Student: The target is a phage protein from Absicoccus, possibly just one domain of it: MNTMQLEINGKEYTFKASIAFMRDLNKKVKEKANDRDVDVGMIYSLAGVIDRDIEALIDVLYAMNINFTPRIKKETLESYIEDCEDIDGLFDEVTDFLSKANVSKAKMKQLMDAIKKNQKGTK

The starting binder is an antibody Fv: VH: QVQLLQGGAGLLKPSETLSLTCAVYGGSYFVKYWSWIRQPPGKGLEWIGEINHDGSTNYNPSLESRISISVDTSKNQVFLRVRFVTAADTAVYFCSGLLLDLGTLTFIHIWGQGTMVTVSS VL: DIVMTQSPLSLPVTPGEPASISCRSSQSLVDSDGDSYLVWYLQKPGQAPHLLIYLASNRYSGVPGRFSGSGSGTDFTLKISRVEVEDVGVYYCMQGREDPATFGQGTKLEIK

The two are predicted to dock like this:
């Protein structure tokens, strides 16, 4: 199916790599780039998730919940991630989900192939 | 075209703090890590340290007590501070980075132009 | 720290002739996957270094085919099959296997 769920503070939240998710992430980058038409905001956040960047994980999960009830507060998500017992497992779950979702799977494959290739030996 | 552009003051007195900056220009990039490297006049290269996208650092033990490296990921900028400089810190300072070009999804390994830092008495 | 030793330190060559630079490490640069974390850089006069070879033998994008790297473990070689005038500068090997990353002393390639 095209959704994932997380239980946070006793509530179940639903997440989807939707078109709304993609637009939300791309809007964030345009605001930073000022006047640039940059459709790379989702790609930037996906690269961050693959690289285990906590801020990227927060941004991606928050955007994936955007049209679902209950709507998670960003503060609640941040606290959950700070206290997460298996943060690497959460990254893996989100990475797997994004790798299968129609909106993100092609870019995830391209990024993972590129990052895997370059993690070895260009330091 | 991609560039790493360096900034910061290049003439210092002993005991002052060296502050250098490095920023990426020429596109949209995800910087996987930054490194700082220095080269004393007429000599070889010395690795100072690195900072990953997530802010974690690794420092050369020989300098660790005096240096800090920090990053502003929103601006794709990295910073180097070296406290209590002496004449031994006189060198050209380079930044380098492993950059993912977000338009082409290819990695680029690139160095900045270098900043000559002179510590005079 | 891993000590990197280059030879020769000065390498005068005639254009069109081959050149070979040796780099030895005080410890093995091999990781668990069998890759050697050895990098070759060229620093042309007045420029920052730029990447030639990574993982001992992989040519970086845009580097001419006349450059090749070989070796594993502790002994590594950079070869230039036919030296061109634009190849002058100082060649450095560097290990990235463990911190601190360390460089060889450099090999200055000059035209005779």
């Amino acid at each position: 199916m095209n959704t994932m769920q997380l239980e946070i503070n006793g509530k179940e939240y639903t997440f989807k790599a939707s078109i709304a998710f993609m637009r939300d992430l791309n809007k964030k980058v345009k605001e930073k780039a000022n006047d640039r038409d940059v459709d790379v905001g989702m790609i930037y956040s996906l690269a961050g998730v693959i690289d285990r960047d906590i801020e990227a994980l927060i941004d991606v999960l928050y955007a994936m919940n955007i049209n679902f009830t209950p709507r998670i507060k960003k503060e609640t998500l941040e606290s959950y991630i700070e206290d997460c017992e298996d943060i690497d497992g959460l990254f893996d779950e989100v990475t797997d989900f994004l790798s299968k979702a129609n909106v993100s799977k092609a870019k995830m494959k391209q990024l993972m192939d590129a990052i895997k290739k370059n993690q070895k030996g260009t330091k | 075209q991609v560039q790493l552009l360096q900034g910061g003051a290049g003439l210092l007195k002993p005991s002052e703090t060296l502050s250098l900056t490095c920023a990426v220009y020429g596109g949209s990039y995800f910087v996987k890590y930054w490194s700082w490297i220095r080269q004393p006049p007429g000599k070889g290269l010395e690795w100072i340290g690195e900072i990953n996208h997530d802010g974690s650092t690794n420092y050369n033990p020989s300098l660790e007590s005096r240096i800090s490296i920090s990053v502003d990921t929103s601006k794709n900028q990295v910073f180097l501070r070296v406290r209590f400089v002496t004449a031994a810190d006189t060198a050209v300072y380079f930044c380098s980075g492993l950059l993912l070009d977000l338009g082409t999804l290819t990695f680029i390994h690139i160095w900045g132009q270098g900043t000559m830092v002179t510590v005079s008495s | 720290d891993i000590v990197m030793t280059q030879s020769p330190l000065s390498l005068p060559v005639t254009p069109g002739e081959p050149a070979s630079i040796s780099c030895r490490s005080s410890q093995s640069l091999v990781d668990s996957d069998g890759d050697s974390y050895l990098v070759w850089y060229l620093q042309k006069p007045g420029q920052a270094p730029h990447l030639l070879i990574y993982l001992a033998s992989n040519r970086y994008s845009g580097v001419p085919g006349r450059f090749s790297g070989s070796g594993s473990g502790t002994d590594f070689t950079l070869k230039i099959s036919r030296v061109e005038v634009e190849d002058v500068g100082v060649y450095y090997c560097m290990q990235g296997r463990e911190d601190p990353a360390t460089f060889g002393q450099g090999t200055k390639l000059e035209i005779k």

Where do they meet?

Tutor: I'll prefix heavy-chain residues with H: and light-chain residues with L:, numbering sequentially along each chain and leaving target residues unprefixed. H:F30 lies against a helix bearing Y44, A47, G48 and D51, and H:K32 forms a salt bridge with D51. CDR-H3 touches V40, Y44 and a second helix around L111 and I115. Both chains meet the target's tail, N118 to K123, pairing acidic side chains with its lysines. All structures and verdicts on binding here come from computation, not experiment.

Student: What happens with L to A at position H:102, in CDR-H3?

Tutor: The prediction is essentially level with the parent, the best design so far, which stays. Alanine keeps leucine's contacts with V40 and Y44 and adds I43, suggesting that a long side chain is dispensable here.

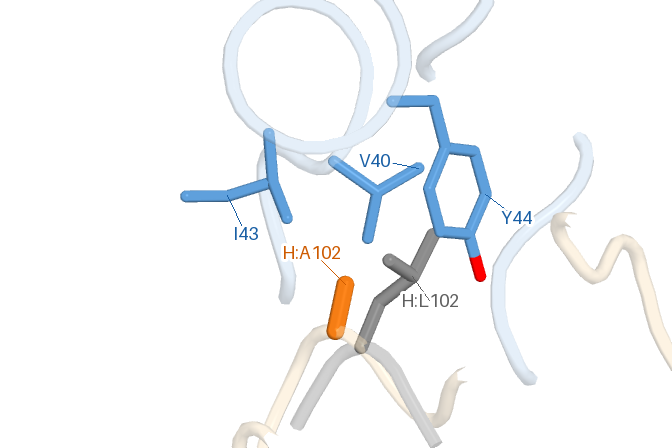
L to A at H:102 beside V40, I43 and Y44, with the old side chain gray, the new one orange and target residues blue. These views use one predicted model apiece and draw its polar contacts as dashes; some don't hold up in repeat predictions, and the text doesn't count them.

Student: And L to F at position H:100, with D to S at position L:31?

Tutor: This candidate is far inferior by the score. In the parent, H:L100 only grazes A47 and L111, while L:D31 pairs with K120. Serine cannot form that salt bridge, and phenylalanine may crowd the site, but no reliable pose emerges to tell us more.

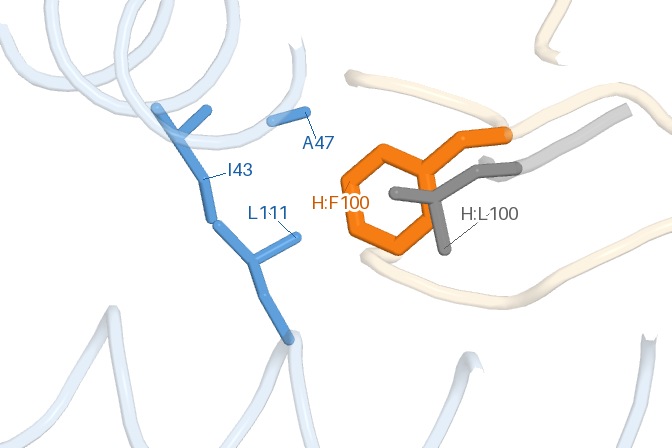
L to F at H:100, with I43, A47 and L111.

Student: What about L to I at position H:102?

Tutor: Predicted affinity falls. Isoleucine touches V40, I43 and Y44, just as alanine does, so the contacts don't explain the difference. Its branching near the backbone may suit the loop poorly.

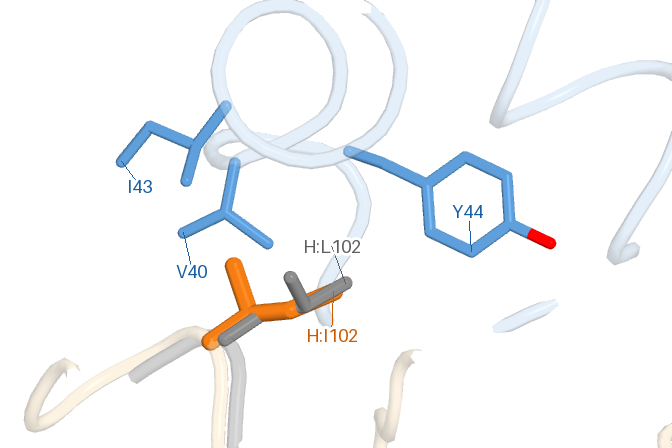
L to I at H:102, with V40, I43 and Y44.

Student: How about F to Y at position H:30 and K to R at position H:32, both in CDR-H1?

Tutor: The pair comes out ahead in the prediction and becomes the parent. Tyrosine keeps the ring's packing on Y44, A47, G48 and D51 and adds a hydrogen bond to D51. Arginine keeps the D51 salt bridge and leans on I115 instead of Q119. Better engagement of D51 may outweigh two salt bridges lost at the tail, though neither edit can be credited alone.

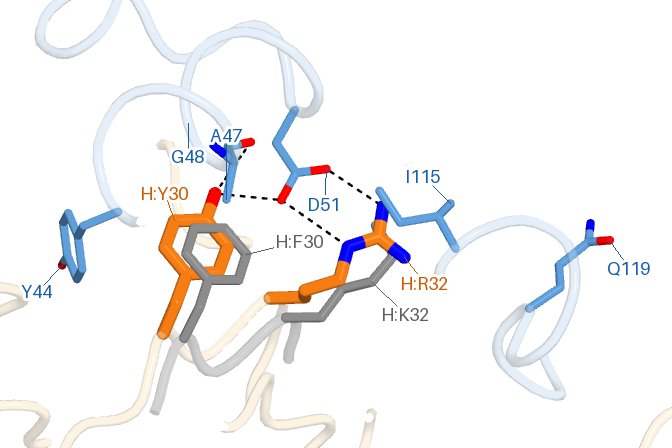
F to Y at H:30 and K to R at H:32, with Y44, A47, G48, D51, I115 and Q119.

Student: What of D to N at position H:54 and F to P at position H:107?

Tutor: The predicted effect is positive, and both edits carry forward. In CDR-H2, H:D54 scarcely reaches R52 and D53, whereas asparagine hydrogen-bonds to the R52 backbone and rests against D53. Removing a negative charge beside an aspartate plausibly eases repulsion. In CDR-H3, proline trades phenylalanine's contacts with A114, I115 and N118 for Q119. Either edit could be responsible.

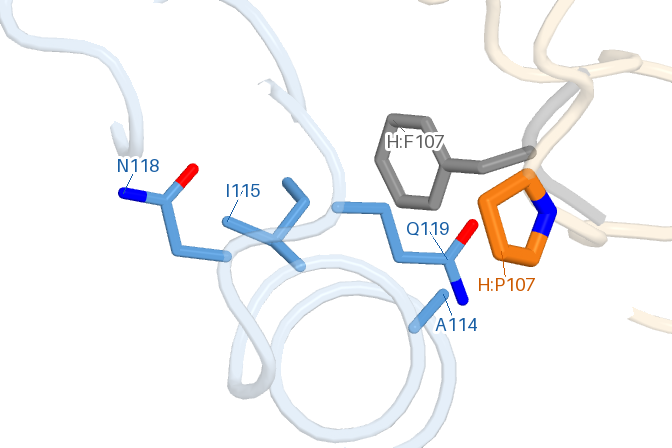
F to P at H:107, with A114, I115, N118 and Q119.

Student: And R to V at position H:32, with L to R at position H:105?

Tutor: Predicted affinity falls sharply, and there is no trustworthy pose. Valine cannot replace arginine's salt bridge to D51. H:L105 rests on Q110, and an arginine there might be repelled by nearby K107, but this candidate cannot separate the two effects.

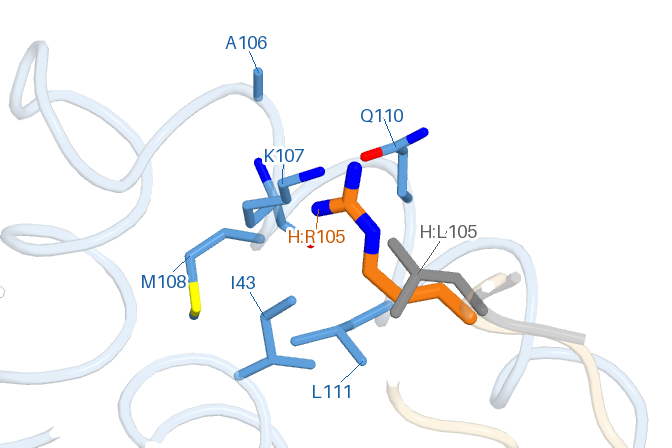
L to R at H:105, laid onto the parent's pose, with I43, A106, K107, M108, Q110 and L111.

Student: What does L to Y at position L:55, in CDR-L2, do?

Tutor: It is predicted to be harmful. Leucine only brushes N118, and tyrosine only brushes K116 and Q119. The pose shifts, and the parent's salt bridge from L:D31 to K123 disappears. The larger ring seems to disturb the tail without gaining a firm contact of its own.

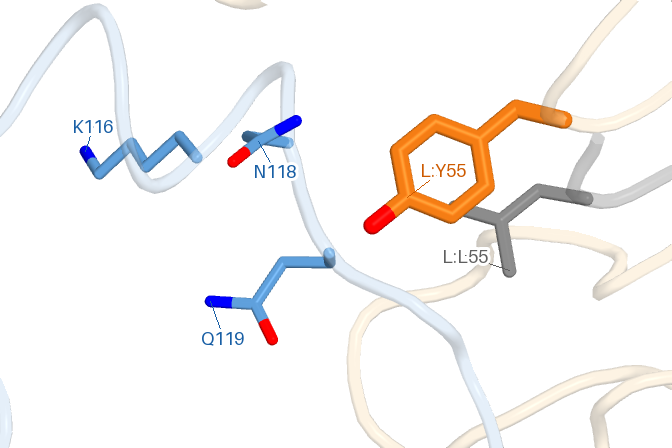
L to Y at L:55, with K116, N118 and Q119.

Student: Suppose we take Y to F at position H:30 and H to N at position H:53?

Tutor: That comes out behind in the prediction. Phenylalanine packs on the same residues as tyrosine. H:H53 hydrogen-bonds to Y44 and D53, while asparagine turns to D51 instead. The pose moves, and H:E50 loses its bonds to K120 and T122. The contacts cast more suspicion on the loss of histidine, though that edit isn't isolated.

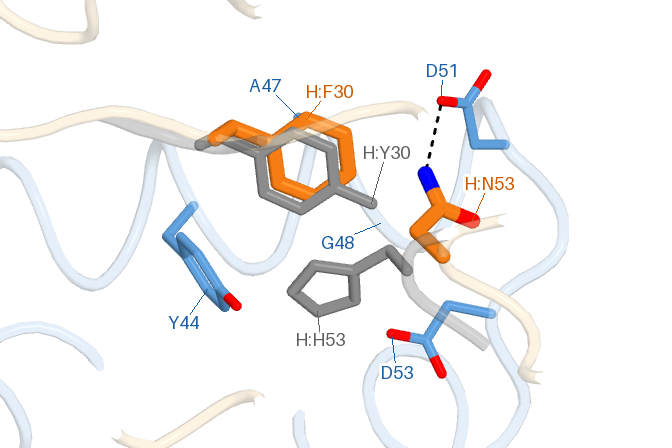
Y to F at H:30 and H to N at H:53, with Y44, A47, G48, D51 and D53.

Student: And Y to H at position H:30, with L to T at position H:102?

Tutor: The result is inferior by the score. Histidine hydrogen-bonds to D51 but packs only on A47. Threonine keeps I43 and lets go of V40 and Y44. With the pose shifted, both positions have left Y44, and one polar bond apparently cannot make up for the lost packing.

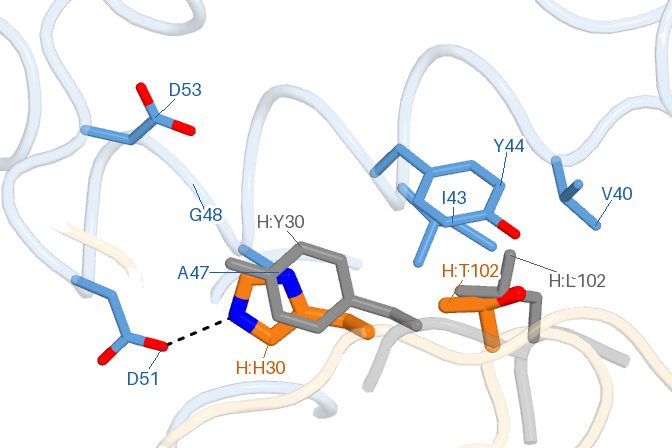
Y to H at H:30 and L to T at H:102, with V40, I43, Y44, A47, G48, D51 and D53.

Student: What about Y to V at position H:30 and E to W at position H:50?

Tutor: The predicted effect is strongly negative, with a displaced pose. Of tyrosine's partners, valine reaches only Y44. In CDR-H2, tryptophan gives up glutamate's salt bridge to K120 and hydrogen bond to T122, and hardly meets K123. Both the helix and the tail lose contacts, so either edit could be costly.

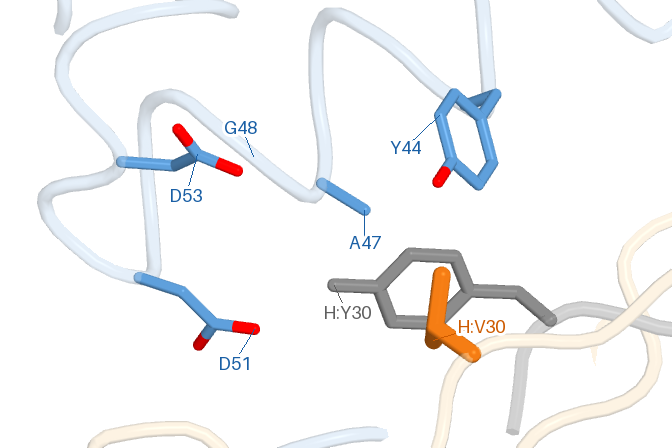
Y to V at H:30, with Y44, A47, G48, D51 and D53.

Student: And Y to I at position H:30, alone?

Tutor: It comes out far behind in the prediction. Like valine, isoleucine keeps only Y44, and the pose shifts. Being hydrophobic is evidently not enough. G48 has no side chain, and a flat ring probably lies along that shallow stretch of helix better than a branched group can.

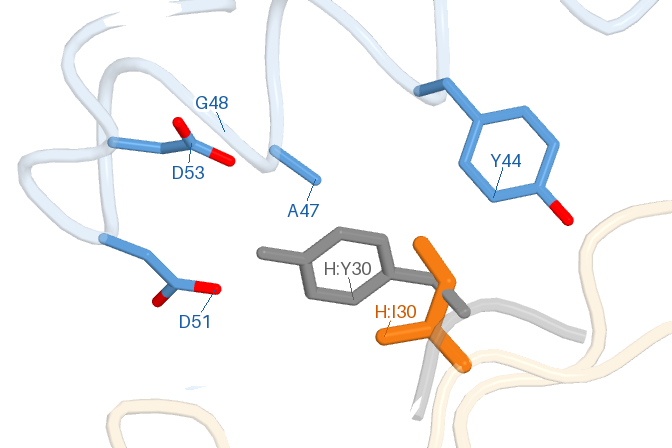
Y to I at H:30, with Y44, A47, G48, D51 and D53.

Student: What about R to V at position H:32, by itself?

Tutor: Predicted affinity drops steeply. Valine still touches I115, but the D51 salt bridge is gone and the pose moves, pointing to a need for a long, positive side chain. This edit could account for the earlier result with arginine at H:105, leaving that substitution's effect unknown.

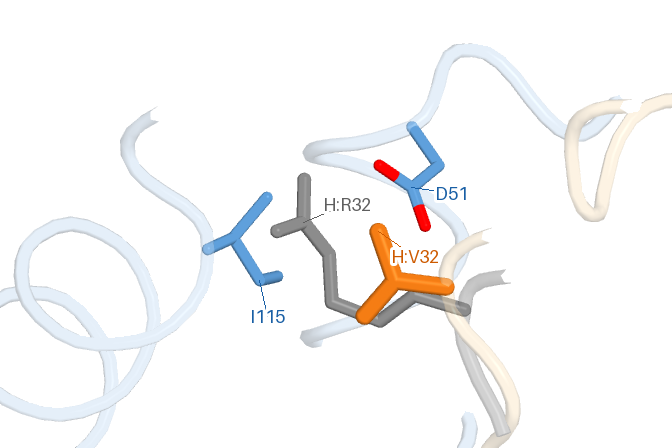
R to V at H:32, with D51 and I115.

Student: How do H to S at position H:109 and Y to N at position L:60 fare?

Tutor: They are predicted to be harmless but no help, so the parent stays. Both original residues skim Q119. Serine does likewise, and asparagine gains a hydrogen bond to it. An extra bond to a flexible tail may be worth little when water can supply one too.

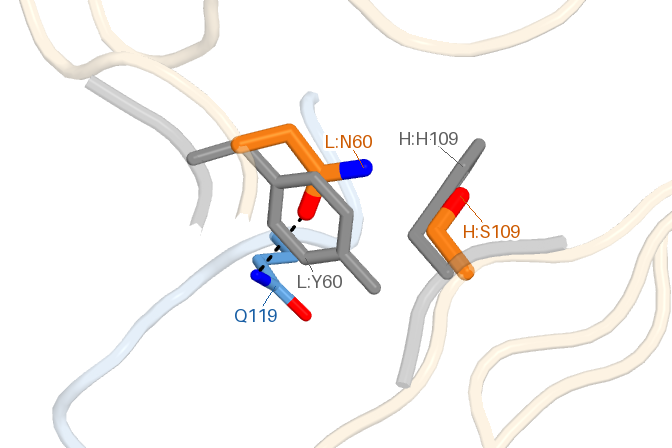
H to S at H:109 and Y to N at L:60, with Q119.

Student: And Y to T at position H:33, in CDR-H1?

Tutor: This candidate is superior by the score and becomes the parent. Threonine packs on K120 as tyrosine does. Elsewhere, H:Y30 and H:H109 gain hydrogen bonds to the backbones of A47 and Q119, while H:H53 loses its bond to Y44. The smaller side chain may let its neighbors settle closer.

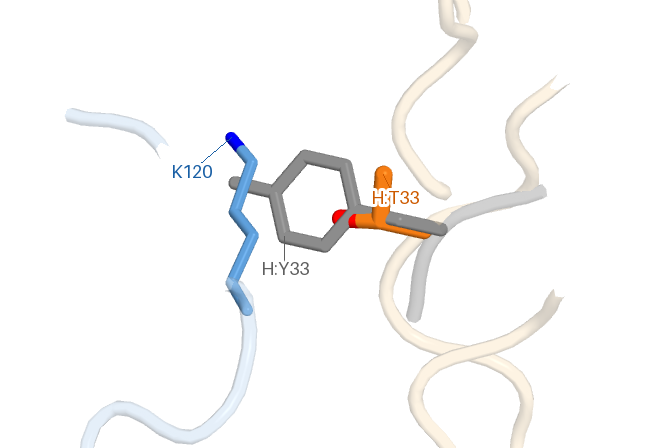
Y to T at H:33, with K120.

Student: Which design is best overall?

Tutor: That one, which is far superior to the start by the score and has a confidently predicted interface. It carries H:Y30, H:R32, H:T33, H:N54 and H:P107, with the light chain unchanged: VH: QVQLLQGGAGLLKPSETLSLTCAVYGGSYYVRTWSWIRQPPGKGLEWIGEINHNGSTNYNPSLESRISISVDTSKNQVFLRVRFVTAADTAVYFCSGLLLDLGTLTPIHIWGQGTMVTVSS VL: DIVMTQSPLSLPVTPGEPASISCRSSQSLVDSDGDSYLVWYLQKPGQAPHLLIYLASNRYSGVPGRFSGSGSGTDFTLKISRVEVEDVGVYYCMQGREDPATFGQGTKLEIK

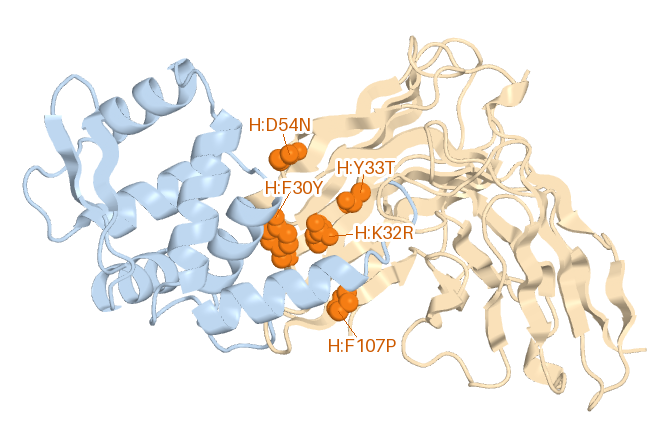
The final complex, with the target pale blue, the binder pale orange and side chains that differ from the start as orange spheres.

Student: So what does this target want from a binder?

Tutor: The predictions favor a large aromatic ring at H:30, lying across Y44, A47 and G48, and a long positive side chain at H:32 for D51. These have the clearest support, since a single branched hydrophobic replacement at either is very costly. Paired edits also suggest histidine at H:53 and neutral asparagine at H:54 beside D53, with proline at H:107 against Q119.

At the tail, the best model has threonine at H:33 and acidic H:E50 and L:D31 meeting K120 and K123, although those pairings vary between poses. Leucine or alanine serves at H:102. The predictions argue against isoleucine there, tyrosine at L:55 and, above all, giving up the ring at H:30 or the salt bridge to D51.